# Recognition of a DUF4412 protein by a minibinder

The target was a DUF4412 domain-containing protein from Bacteroidaceae.

Target sequence: MRMKKRYLLGFLTACLWSTGMLSAQTAVSDTLKFVFKLHGQTRRYQVVFCQQGENIQMNWGIERNLHWQSGSYTMTPEALKNGKQLCFLQPEDGNHLTLSSLETAYVLPQSALQQLKEKGSMEFNRTVYDRVADESEKNAGRPLLHVVDRHEGGEMWIWDNPSLPVVWRMKNNPLEINWQVEVK

Starting binder sequence: SEEERERDERIVRKNALLLLSPLRRMSPEDQAAIIQEYVEHPGPAGLTEREARELAATVREALAE

Every structure here was modelled, and every statement about binding is a prediction drawn from the modelled interface, not a measurement.

## The first helix and the amino terminus

The first step, p.Leu17Tyr/p.Arg24Val, altered two residues in the binder's first helix. Leu17 had rested against target Gln85, Asn125, Arg126 and Leu175, with a backbone hydrogen bond to Gln85. Arg24 had also hydrogen-bonded to target Gln85 and lain against Ser100 and Leu102. The pair seemed to diminish predicted affinity greatly, and the variant could not be placed reliably on the target. Tyrosine may have crowded the site, or valine may have been too short to replace arginine's contacts.

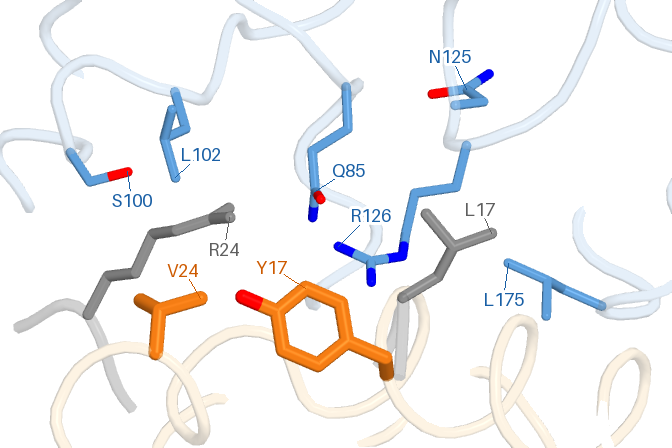
The p.Leu17Tyr/p.Arg24Val replacements near target Gln85, Ser100, Leu102, Arg126 and Leu175, with old side chains gray, new ones orange and target residues blue. The close-ups each come from a single predicted structure, whose polar contacts are dashed; a bond that most other predictions lack is treated as absent in the text.

Again from the starting design, p.Ser1Gly changed the binder's amino-terminal loop, where serine had made no lasting contact with the target. The model indicated severely impaired binding, with no dependable bound arrangement. The contacts did not explain this result.

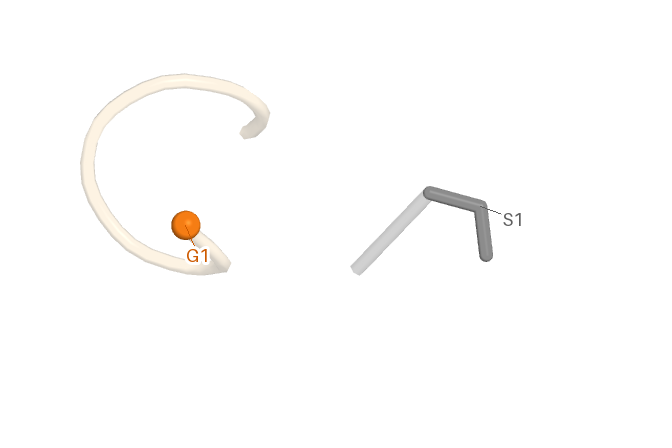
The p.Ser1Gly variant laid onto the earlier pose, with no target residue near enough to draw.

The replacement p.Arg13Asp reversed a charge in the first helix. Arg13 had formed salt bridges with target Asp149 and Glu152, hydrogen-bonded to the backbone of Asn125 and Arg126, and leaned on Arg126 and Thr127. The variant was predicted to be a much poorer binder than the starting design, and its position was uncertain. Aspartate probably could not reach or donate hydrogen bonds to that backbone, and it would have brought a negative charge toward two acidic side chains.

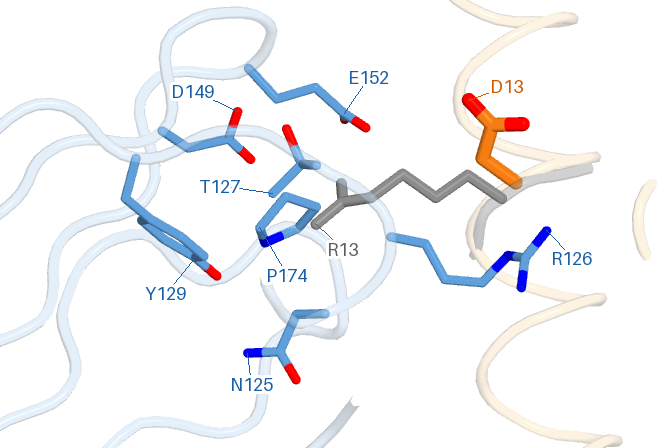
The p.Arg13Asp variant on the earlier pose, among target Asn125, Arg126, Thr127, Asp149 and Glu152.

Next came p.Arg10His/p.Leu20Trp in the same helix, where Arg10 had touched target Glu152 and Leu20 had touched target Arg126. The change seemed to hurt predicted binding badly, leaving no trustworthy contacts to inspect. Histidine, shorter and mostly neutral, may have suited the glutamate less well, or tryptophan may have been too bulky.

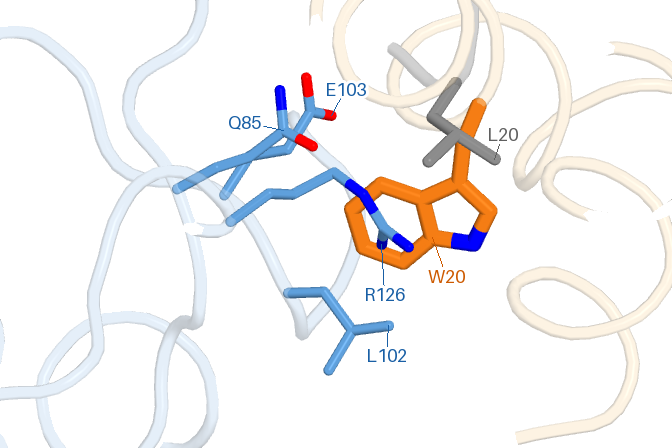
The p.Leu20Trp replacement on the earlier pose, beside target Gln85, Leu102, Glu103 and Arg126.

Farther along the helix, p.Ser21Tyr/p.Arg24Val removed a serine that had touched target Leu89 and hydrogen-bonded to Glu103, together with the arginine that had met target Gln85, Ser100 and Leu102. Computed affinity seemed to fall sharply, and no convincing complex emerged. A large ring might not have fitted where serine sat. However, this step shared Val24 with the first, so the loss of arginine could have accounted for both results.

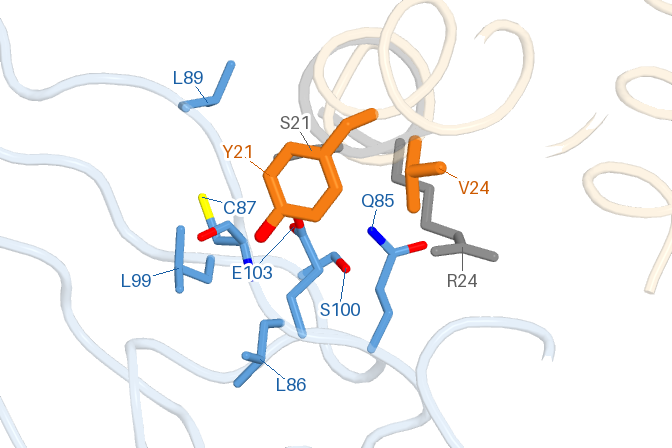
The p.Ser21Tyr/p.Arg24Val variant on the earlier pose, with target Gln85, Leu89, Ser100 and Glu103.

The single replacement p.Leu17Lys exchanged the binder leucine lodged among target Gln85, Asn125, Arg126 and Leu175. Modelling pointed to heavily impaired binding and gave no reliable placement. Lysine would have put a positive charge in a partly enclosed site next to target Arg126, probably a poor substitute for a compact nonpolar group. The starting design remained the best design so far.

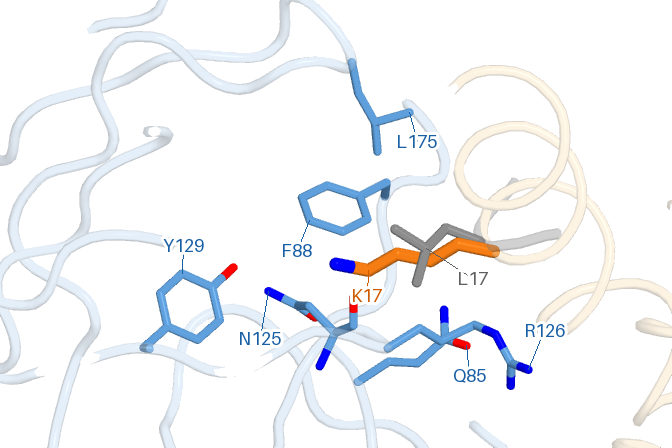
The p.Leu17Lys variant on the earlier pose, near target Gln85, Phe88, Asn125, Arg126 and Leu175.

## Opposite the target loop at Leu175

The step p.Lys14Trp put a large aromatic group in the first helix, where lysine had contacted only target Leu175. By prediction, this was likely a poorer binder than the best design so far. Trp14 lay against target Phe88, Asn173, Pro174 and Leu175 and hydrogen-bonded to Glu152. Binder Arg10 gained contact with target Pro174, while binder Leu17 gained target Phe88 but lost Leu175. The ring may have won its extra contacts by disturbing the fit of its neighbour.

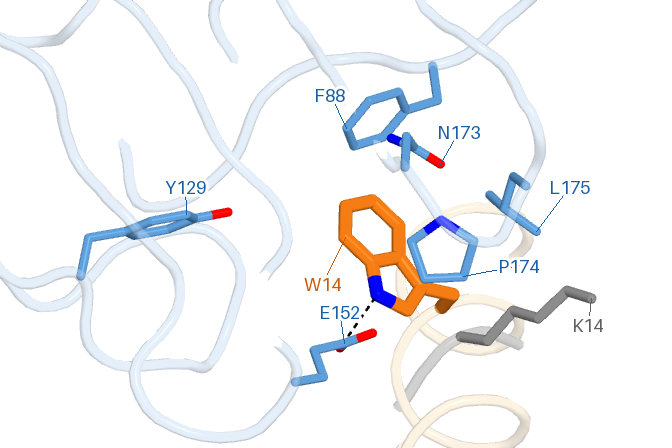
The p.Lys14Trp replacement with target Phe88, Glu152, Asn173, Pro174 and Leu175.

At the same position, p.Lys14Thr shortened the side chain that had reached target Leu175. This change seemed to hurt greatly in the model, which could not settle on a complex. Threonine is branched close to the backbone and favors helices less than lysine, so both reach and helix stability may have suffered. Like tryptophan, it also removed a possibly useful positive charge near target Glu152.

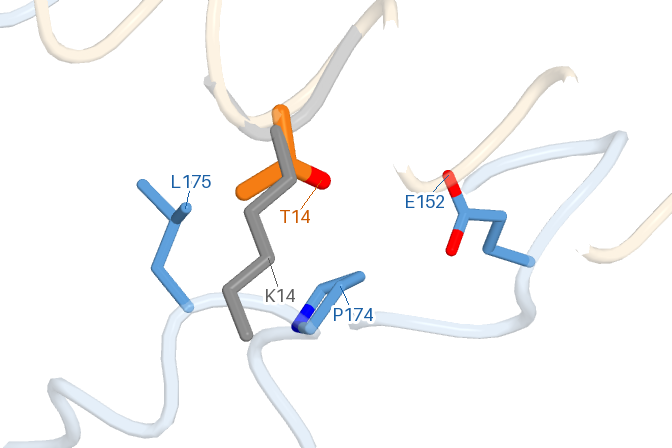
The p.Lys14Thr variant on the earlier pose, facing target Glu152, Pro174 and Leu175.

## The third helix and the contact face

The replacements p.Glu54Met/p.Val59Leu lay in the binder's third helix, where neither original residue had kept in contact with the target. Together they seemed to enhance predicted affinity, and the variant became the best design so far. Neither new residue made lasting contact either, so the interface offered no direct explanation. Methionine and leucine both suit helices and might have steadied the binder's fold, but their contributions were not separated.

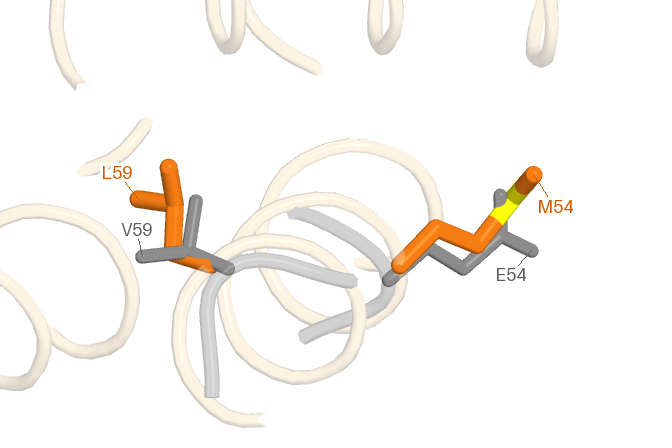
The p.Glu54Met/p.Val59Leu replacements, with no target residue close enough to draw.

With Met54 and Leu59 carried forward, p.Lys14Met/p.Leu17Gln returned to the first helix. In this background Lys14 had touched target Pro174 and Leu175, and Leu17 had kept its place among target Gln85, Asn125, Arg126 and Leu175. The model reported greatly impaired binding and no credible docked structure. Losing the charge at position 14, making position 17 polar, or both could have been responsible.

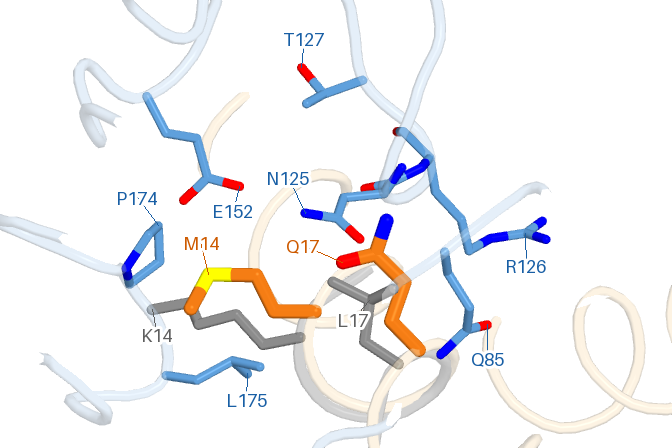
The p.Lys14Met/p.Leu17Gln variant on the earlier pose, with target Gln85, Arg126, Glu152, Pro174 and Leu175.

## Flanking leucines and arginines of the first helix

The step p.Leu18Val/p.Leu20Val trimmed two binder leucines. Leu18 had rested on target Leu175, whereas Leu20 had only grazed target Gln85, Glu103 and Arg126. The variant was expected to bind less well than the best design so far. Val18 still met target Leu175, and Val20 brushed target Gln85, Leu102 and Arg126. With the contacts so similar, the cost may have come from valine's smaller surface or its weaker preference for a helix.

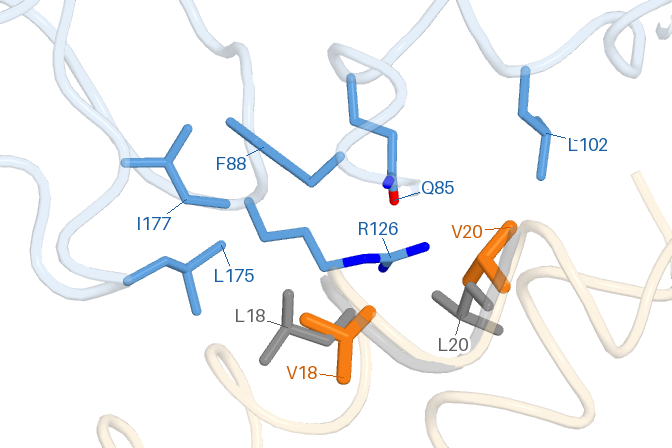
The p.Leu18Val/p.Leu20Val replacements near target Gln85, Leu102, Arg126 and Leu175.

In p.Leu18Met/p.Arg25Glu, the leucine against target Leu175 was exchanged along with Arg25, a first-helix residue that had formed a salt bridge with target Glu103. The change seemed to do great harm to predicted binding, and the binder's placement became doubtful. Glu25 might have repelled the target glutamate, although the more flexible methionine could also have contributed.

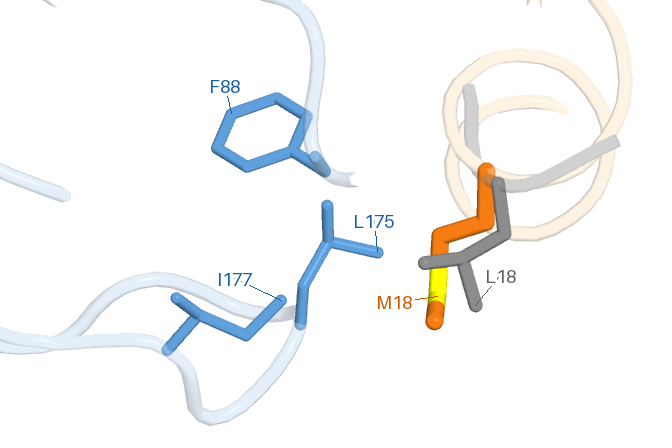
The p.Leu18Met replacement on the earlier pose, beside target Phe88, Leu175 and Ile177.

The pair p.Leu18Phe/p.Leu20Gln again replaced the leucine on target Leu175 and the one skimming target Gln85, Glu103 and Arg126. The prediction was of a far poorer binder than the best design so far. Phe18 retained target Leu175, and Gln20 touched and hydrogen-bonded to target Gln85. Binder Ala16 and Leu17 gained contacts with target Arg126 and Phe88, respectively. Binder Arg13, however, lost its hydrogen bonds to the backbone of target Asn125 and Arg126 and its salt bridge to Asp149. The pair probably shifted the helix, trading a precise polar network for less valuable contacts.

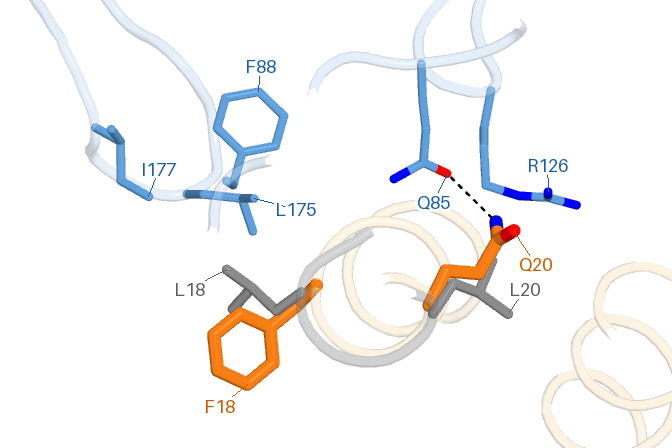
The p.Leu18Phe/p.Leu20Gln replacements with target Gln85, Phe88, Arg126, Leu175 and Ile177.

The replacement p.Arg13Gln substituted a neutral amide for the binder arginine that had linked target Asp149 and Glu152 with the backbone of Asn125 and Arg126. It seemed to diminish modelled affinity steeply, and no bound geometry could be trusted. Since glutamine and aspartate both fared badly here, charge repulsion alone was an unlikely explanation. The site apparently called for arginine's combination of length, positive charge and hydrogen-bond donors.

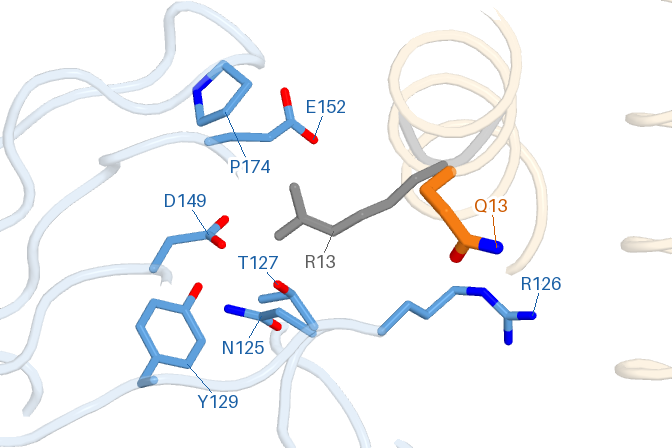
The p.Arg13Gln variant on the earlier pose, among target Asn125, Arg126, Thr127, Asp149 and Glu152.

## Around target Glu103 and Gln85

The step p.Arg25Gln placed the same amide at the binder position that had been paired with target Glu103. The model indicated greatly improved binding, and this variant became the best design so far. Gln25 gave up the salt bridge and hydrogen-bonded to the backbone of Thr98, in a target strand. An exposed salt bridge often yields little because water competes for both charges, and the shorter, neutral side chain may have seated this end of the helix better. The glutamate tried earlier, alongside Met18, had a similar shape but carried a negative charge and lacked the amide's donor group.

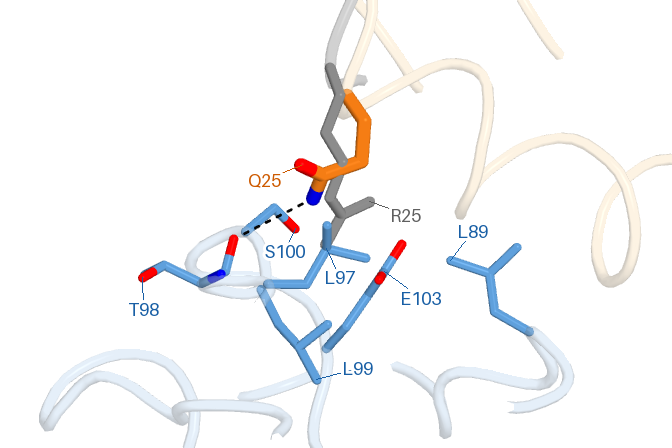
The p.Arg25Gln replacement near target Leu89, Leu97, Thr98, Ser100 and Glu103.

With Gln25 retained, p.Leu17Lys was tried again, replacing a leucine that still sat among target Gln85, Asn125, Arg126 and Leu175. The variant was predicted to bind far more weakly than the best design so far and had no well-defined position on the target. The gains elsewhere apparently could not offset a charge at this site.

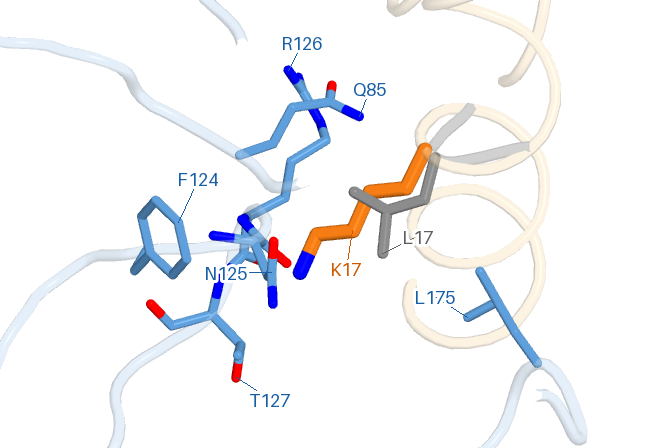
The p.Leu17Lys variant on the earlier pose, with target Gln85, Phe124, Asn125, Arg126 and Leu175.

## The interface as a whole

The best design overall carried p.Arg25Gln/p.Glu54Met/p.Val59Leu. It was predicted to bind far better than the starting design, through a confidently modelled interface. Besides the Gln25 hydrogen bond, it had contacts absent at the start: binder Pro22 touched target Leu89, and binder Arg24 formed a salt bridge with target Glu103.

Final binder sequence: SEEERERDERIVRKNALLLLSPLRQMSPEDQAAIIQEYVEHPGPAGLTEREARMLAATLREALAE

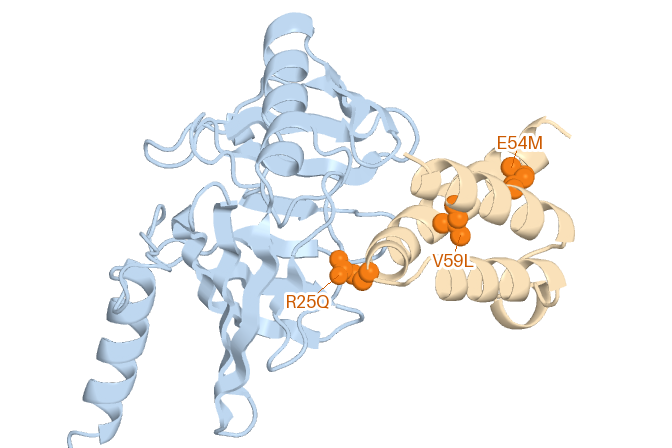
The whole final complex, with the target pale blue, the binder pale orange and the side chains that differ from the start as orange spheres.

The predictions favored a binder whose first helix presented arginine at position 13 to target Asp149, Glu152 and the backbone of Asn125 and Arg126. They favored leucine at 17, between target Gln85, Arg126 and Leu175, lysine at 14 against target Leu175, and neutral glutamine at 25 toward the backbone of target Thr98. Arg10, Leu18, Leu20, the small polar Ser21 and the long basic Arg24 also appeared worth keeping in the binder, though they were changed only in pairs. Away from the interface, methionine at 54 and leucine at 59 were favored together.

The predictions disfavored a shorter neutral or acidic residue at 13, lysine at 17, tryptophan or threonine at 14 and, for unclear reasons, glycine at 1. They also gave no reward for aromatic bulk on the contact helix: in variants where it came with added contacts, existing ones at binder Arg13 or Leu17 were lost.